# Designing a minibinder against a GyrI-like domain

A phenylalanine sits on a loop of the target, right beside a tryptophan on a strand. Nearby loops add more hydrophobic side chains, and an asparagine and a serine offer hydrogen bonds. The target is a GyrI-like domain-containing protein from unclassified Candidatus Micrarchaeota, and the binder is a helical protein of 78 residues.

Target sequence: MGEEECCSDIDIKKYDLKLSKWSNKSFLAVNILHIFHIPLGMGSAVKYAFKTAEKAGIMPSQPMLLYGKEGLFWAKLFLEVQKQPSENKELSKQIVSLEGTFVSKAYQGSYSKMGAAIKELKEYVTQKYQKEPLEYYFWYANCPKCAKKQGGEKTVIFARIS

Starting binder: EEEMIEFLKEVIRNEDLDGVDEFGREYREYFLEVLIRQGYSEEEAEEILAKFVSALRAAFSYYFKNGKKEELLEKFEQ

All structures and binding effects described here are computed, not measured. Each candidate is built from the best design so far, called the parent, and compared with it.

## Q38S

Q38S, in binder helix 2, increases predicted affinity. The original glutamine lies against the target's Val30, Asn31 and Tyr48 and hydrogen-bonds to the Asn31 backbone. Serine keeps that bond and adds one to the Asn31 side chain, while binder Tyr40 switches its backbone partners from target Gly41 and Ala45 to Asn31. A short polar group seems to suit this spot, and the candidate becomes the parent.

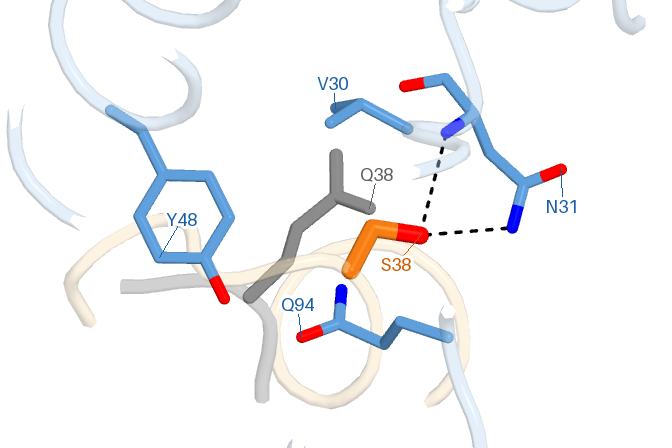
Q38S beside target Val30, Asn31 and Tyr48, with the old side chain gray, the new one orange and target residues blue. Throughout, dashed lines are the polar contacts of just the one model drawn; the description keeps to bonds found in a majority of the models.

## V34I

With V34I, predicted affinity holds steady. Both branched side chains rest on target Asn31 and Trp74 from helix 2, so the extra carbon finds no new partner. The parent keeps valine.

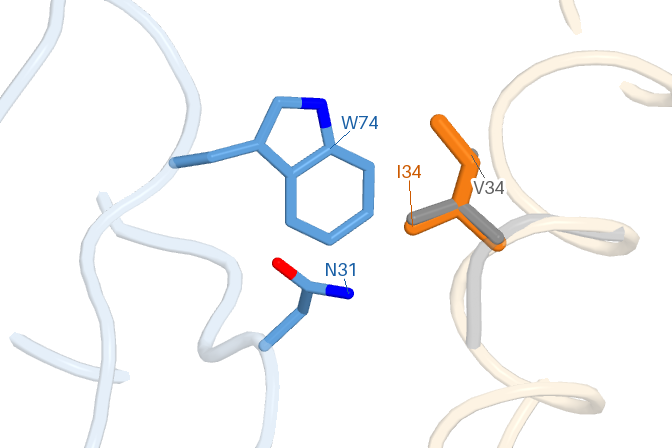
V34I with target Asn31 and Trp74.

## F52S

F52S makes a far poorer predicted binder. From helix 3, the phenylalanine ring spans the target's Leu33, Ile35, Leu40 and Phe73, whereas serine reaches only Leu40. Removing the ring probably leaves a gap in the hydrophobic center of the interface, and the change is dropped.

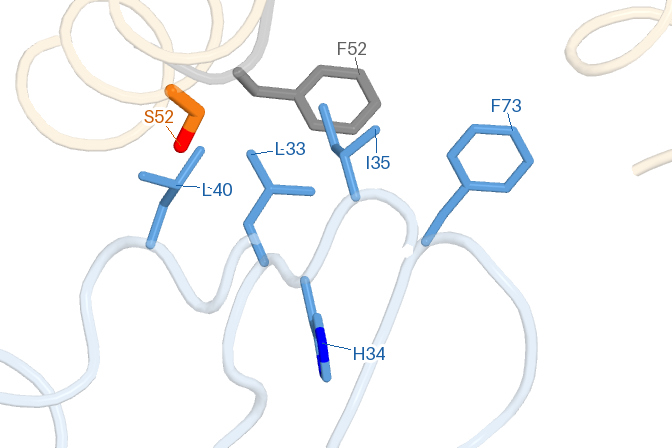
F52S among target Leu33, Ile35, Leu40 and Phe73.

## L8Y/F31N/Y40K

The L8Y/F31N/Y40K candidate underperforms badly in silico and is discarded. In the parent, Leu8 touches target Phe73, Phe31 covers target Leu33, Phe73 and Trp74, and Tyr40 bonds to the target's Asn31 backbone. The candidate cannot be placed reliably, so its contacts are unknown. A polar asparagine facing hydrophobic residues is a plausible cost, but the changes cannot be separated.

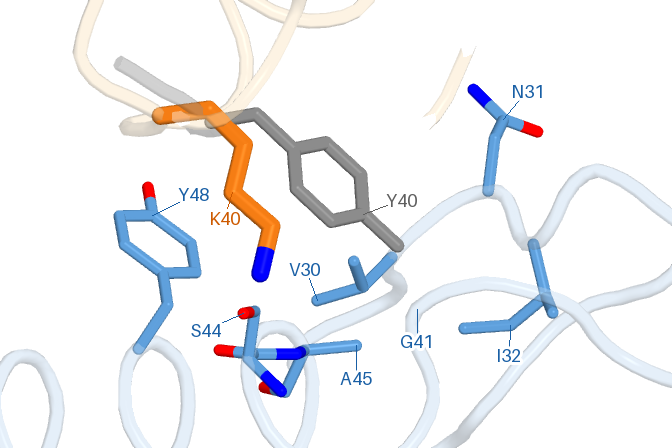
Y40K laid onto the parent's pose, near target Asn31, Gly41 and Ser44.

## Y30W/K75E/F76M

Under Y30W/K75E/F76M, the modelled interface deteriorates sharply. Tryptophan still lies against target Trp74 but loses the hydrogen bond that Tyr30 makes to it. In helix 4, Glu75 keeps the lysine's contact with target Phe36, while Met76 leaves Phe36 and only grazes target Leu72. Either loss could matter, as could the charge reversal, and the parent stands.

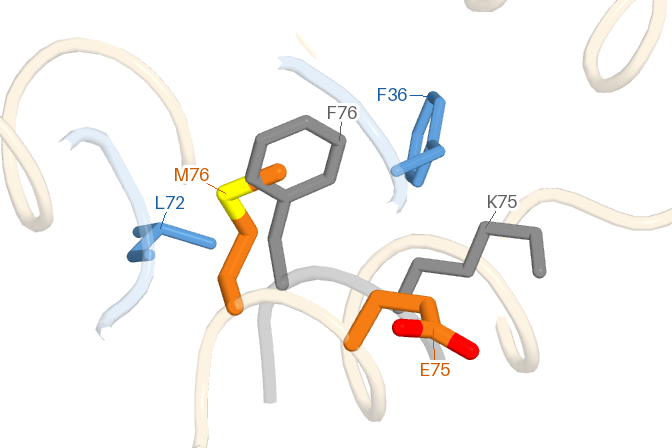
K75E and F76M with target Phe36 and Leu72.

## E1D/F31W/R37K

Predicted affinity falls steeply with E1D/F31W/R37K. Trp31 meets the same target residues as Phe31, but Asp1 loses target Phe73 and Lys37 loses a faint contact with target Gln94. Binder Met4 and Phe23 also leave Phe73, although Phe76 gains it, and Tyr30 stops packing against target Trp74. The larger ring may displace its neighbors, though it is not tested alone. None of these changes is kept.

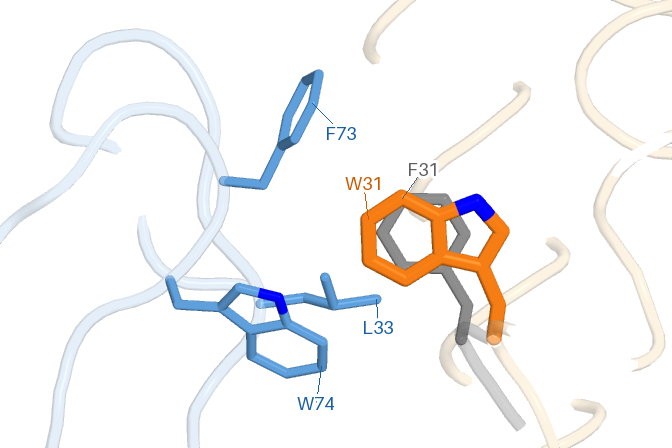
F31W with target Leu33, Phe73 and Trp74.

## I5V

I5V, in helix 1, leaves predicted affinity about the same. Isoleucine rests on target Leu72, while the shorter valine merely brushes Leu72 and Phe73. The lighter contact seems to cost little, and isoleucine stays.

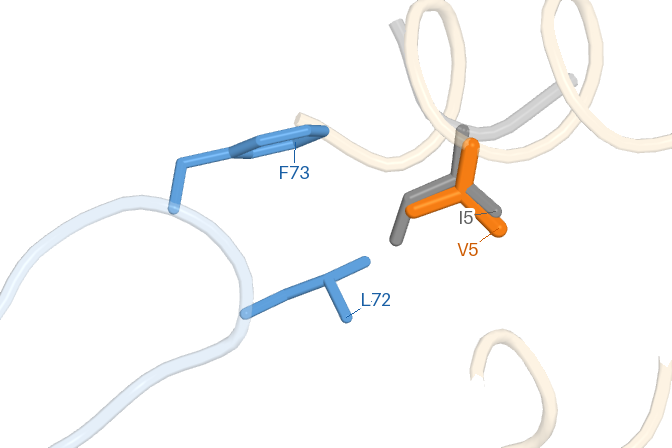
I5V with target Leu72 and Phe73.

## G39I

G39I decreases predicted affinity. The glycine, in the loop after helix 2, hardly reaches target Tyr48, whereas isoleucine presses against target Val30, Ala45 and Tyr48. However, binder Ser38 loses its side-chain bond and packing with target Asn31, and binder Tyr40 trades the Asn31 backbone for that of Gly41. The added bulk may distort the loop, so glycine is retained.

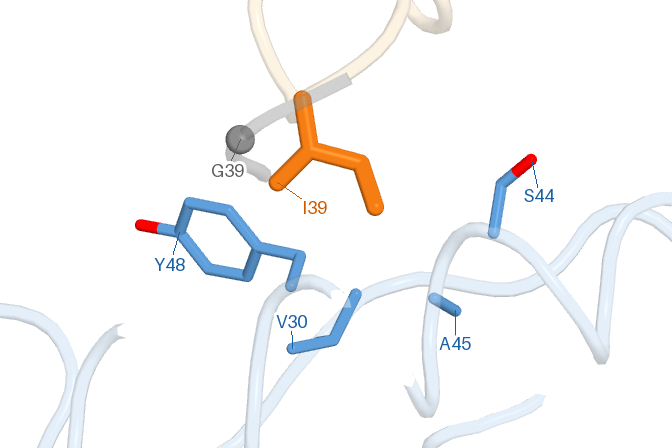
G39I near target Val30, Ala45 and Tyr48.

## Y40Q

Y40Q performs on a par with the parent in silico. Tyrosine bonds to the target's Asn31 backbone and leans on Ser44, while glutamine hydrogen-bonds to Ser44 instead. One polar contact appears to replace another, and the parent is unchanged.

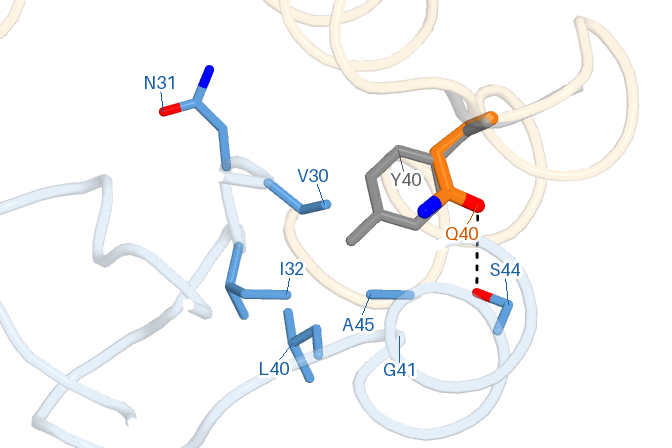
Y40Q near target Asn31 and Ser44.

## M4P/K51R/A55I

The modelled interface improves with M4P/K51R/A55I. In helix 3, Ala55 scarcely reaches target Ile35, but isoleucine settles against both Ile35 and Leu40. Arg51 only skims target Leu40, as lysine does, and Pro4 loosens the methionine's contact with target Phe73. Binder Ile5 gains Phe73 as Phe23 loses it, and Tyr40 gains contacts with target Gly41.

Filling hydrophobic space at position 55 is a likely explanation, but no candidate isolates it. All three changes pass into the new parent.

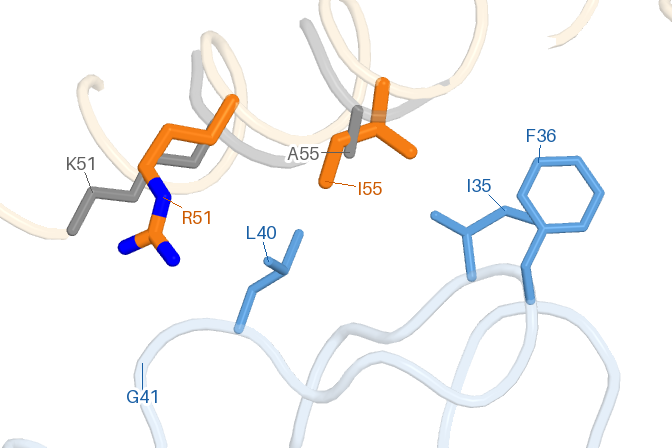
A55I and K51R with target Ile35 and Leu40.

## I55M/F76Y/Q78I

Predicted affinity barely moves with I55M/F76Y/Q78I. Met55 keeps target Ile35 and Leu40 and extends to target Ile38. Tyr76 holds target Phe36 but loses target Leu72, which the terminal Ile78 now brushes. Gains and losses may cancel, and the candidate is not adopted.

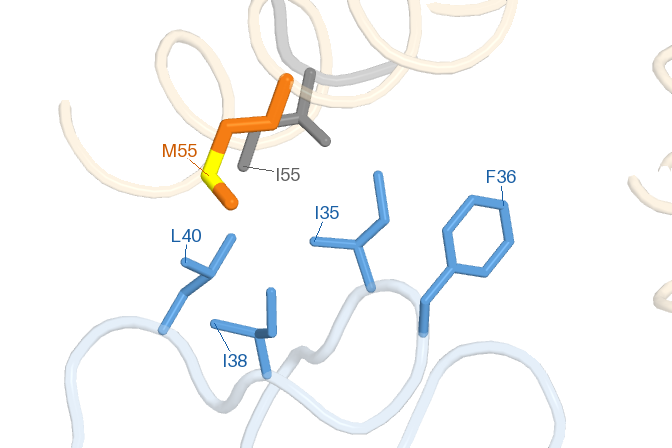
I55M with target Ile35, Ile38 and Leu40.

## S38L/F52H/L56Q

S38L/F52H/L56Q lowers predicted affinity greatly and is set aside. No dependable pose emerges, so only the old contacts offer clues. Leucine cannot make the side-chain hydrogen bond of Ser38 to target Asn31. Histidine and glutamine bring polar groups to where Phe52 and Leu56 cover the hydrophobic patch around target Ile35. Any of these could contribute.

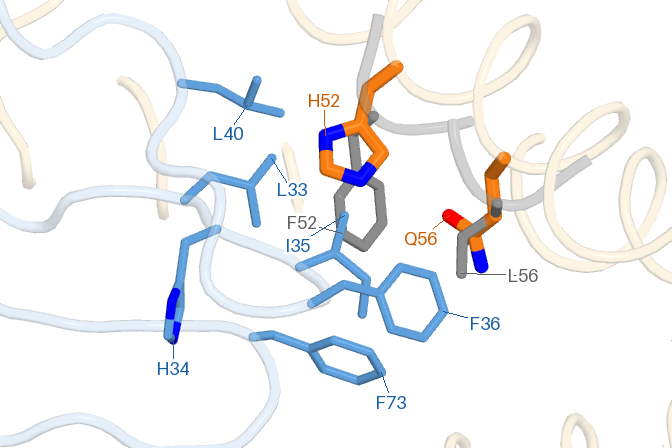
F52H and L56Q laid onto the parent's pose, near target Leu33, Ile35, Phe36 and Phe73.

## P4A/Y27F/F52I

P4A/Y27F/F52I is a poorer predicted binder. Ile52 preserves contact with target Leu33, Ile35 and Leu40 but misses Phe73, which binder Ala4 and Phe23 now engage. Position 27 stays clear of the target, and the binder's Leu72 loses target Phe36. The result is consistent with a preference for phenylalanine at 52, although the other changes cloud the comparison. The parent remains.

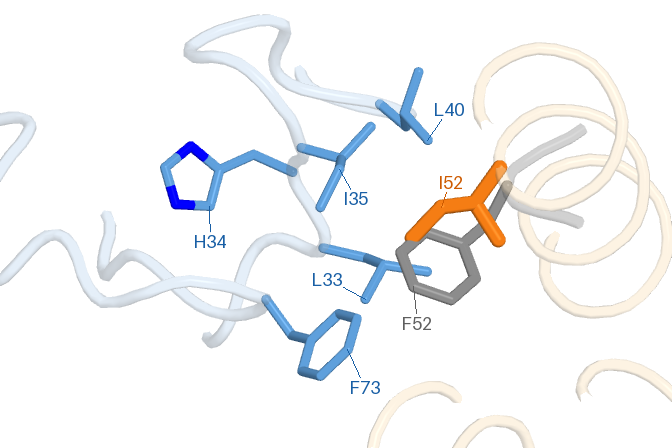
F52I among target Leu33, Ile35, Leu40 and Phe73.

## I5V on the parent carrying M4P/K51R/A55I

In this background, I5V has no clear effect on predicted affinity. Valine and isoleucine both contact target Leu72 and Phe73, and binder Phe76 picks up target Ile35. Either side chain seems adequate, and isoleucine is kept.

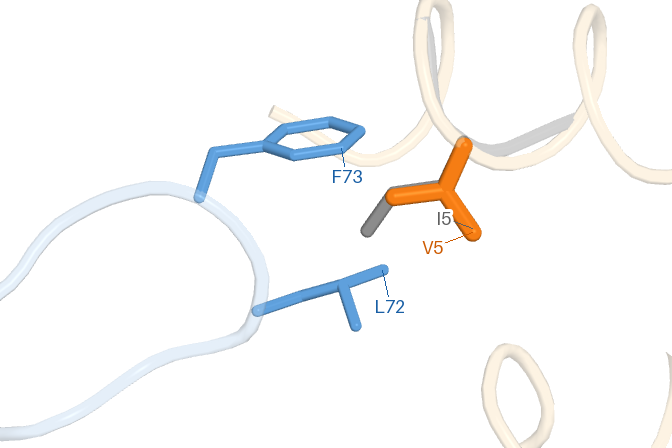
I5V beside target Leu72 and Phe73.

## F31H/S38E/L72D

With F31H/S38E/L72D, predicted affinity drops heavily, and the candidate is rejected. Its placement is too uncertain to assign contacts. Histidine replaces the hydrophobic ring on target Leu33, Phe73 and Trp74, a long charged glutamate replaces the serine at target Asn31, and aspartate replaces the leucine on target Phe36. Each is a plausible mismatch.

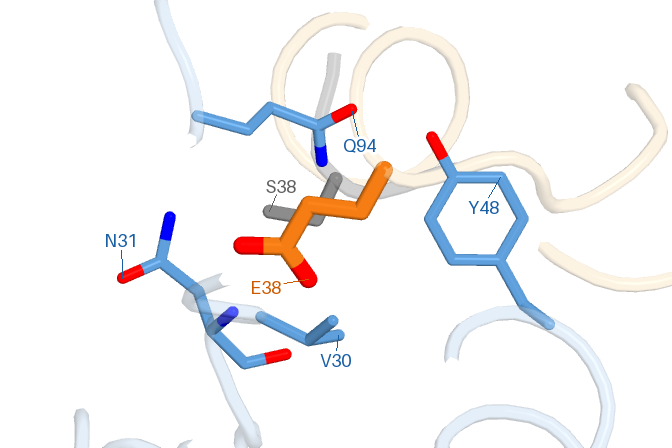
S38E laid onto the parent's pose, near target Val30, Asn31 and Tyr48.

## E1G/G39F/F76K

E1G/G39F/F76K falls far short of the parent in silico and is not carried forward. Phe39 spreads across target Val30, Asn31, Ser44, Ala45 and Tyr48, but Lys76 gives up target Phe36 and barely reaches target Leu72. Gly1 loses the glutamate's light contacts. Binder Ile55 also leaves target Leu40, and Leu56 leaves Phe36. Bulk at 39 and the lost ring at 76 may both be responsible.

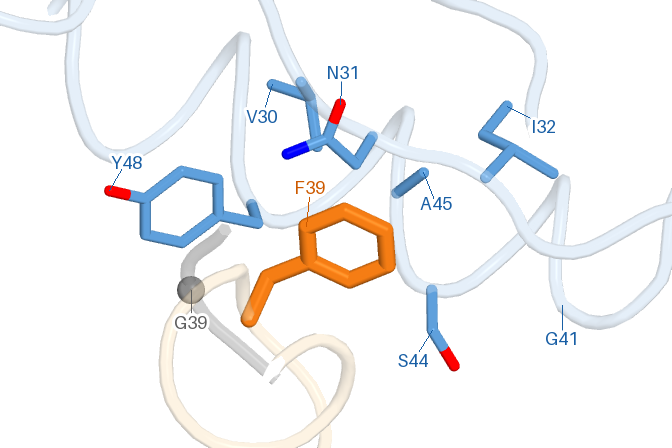
G39F near target Val30, Asn31, Ser44, Ala45 and Tyr48.

## The resulting design

The best design carries M4P/Q38S/K51R/A55I. It outperforms the starting binder in silico, and its interface is modelled with confidence.

Final binder: EEEPIEFLKEVIRNEDLDGVDEFGREYREYFLEVLIRSGYSEEEAEEILARFVSILRAAFSYYFKNGKKEELLEKFEQ

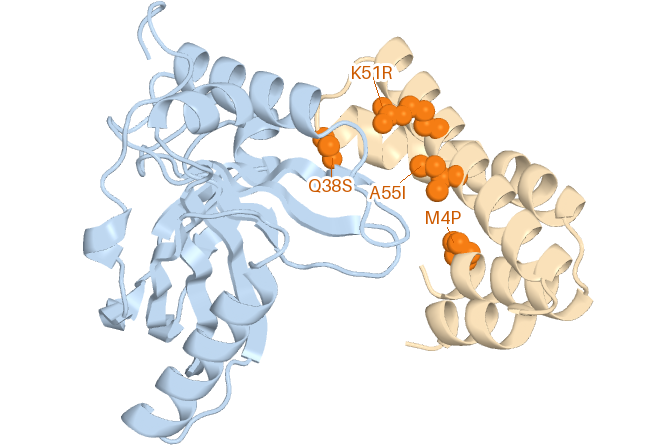
The final complex, with the target pale blue, the binder pale orange and side chains that differ from the start as orange spheres.

## What this target wants from a binder

The predictions favor broad hydrophobic cover of the target's Leu33, Ile35, Phe36, Leu40, Phe73 and Trp74. Binder Phe52 has the clearest support, with a larger nonpolar residue such as isoleucine or methionine nearby at 55. Phe31, Leu56, Leu72 and an aromatic ring at 76 extend the binder's cover, and its Tyr30 hydrogen-bonds to target Trp74, though evidence for these comes only from combined changes.

At the polar edge, the predictions favor a small serine at binder position 38 to pair with target Asn31, followed by glycine at 39. Position 40 accepts tyrosine or glutamine, and positions 5 and 34 accept valine or isoleucine. They argue against polar or charged replacements on the hydrophobic face, and against bulk at 39 even when it adds contacts.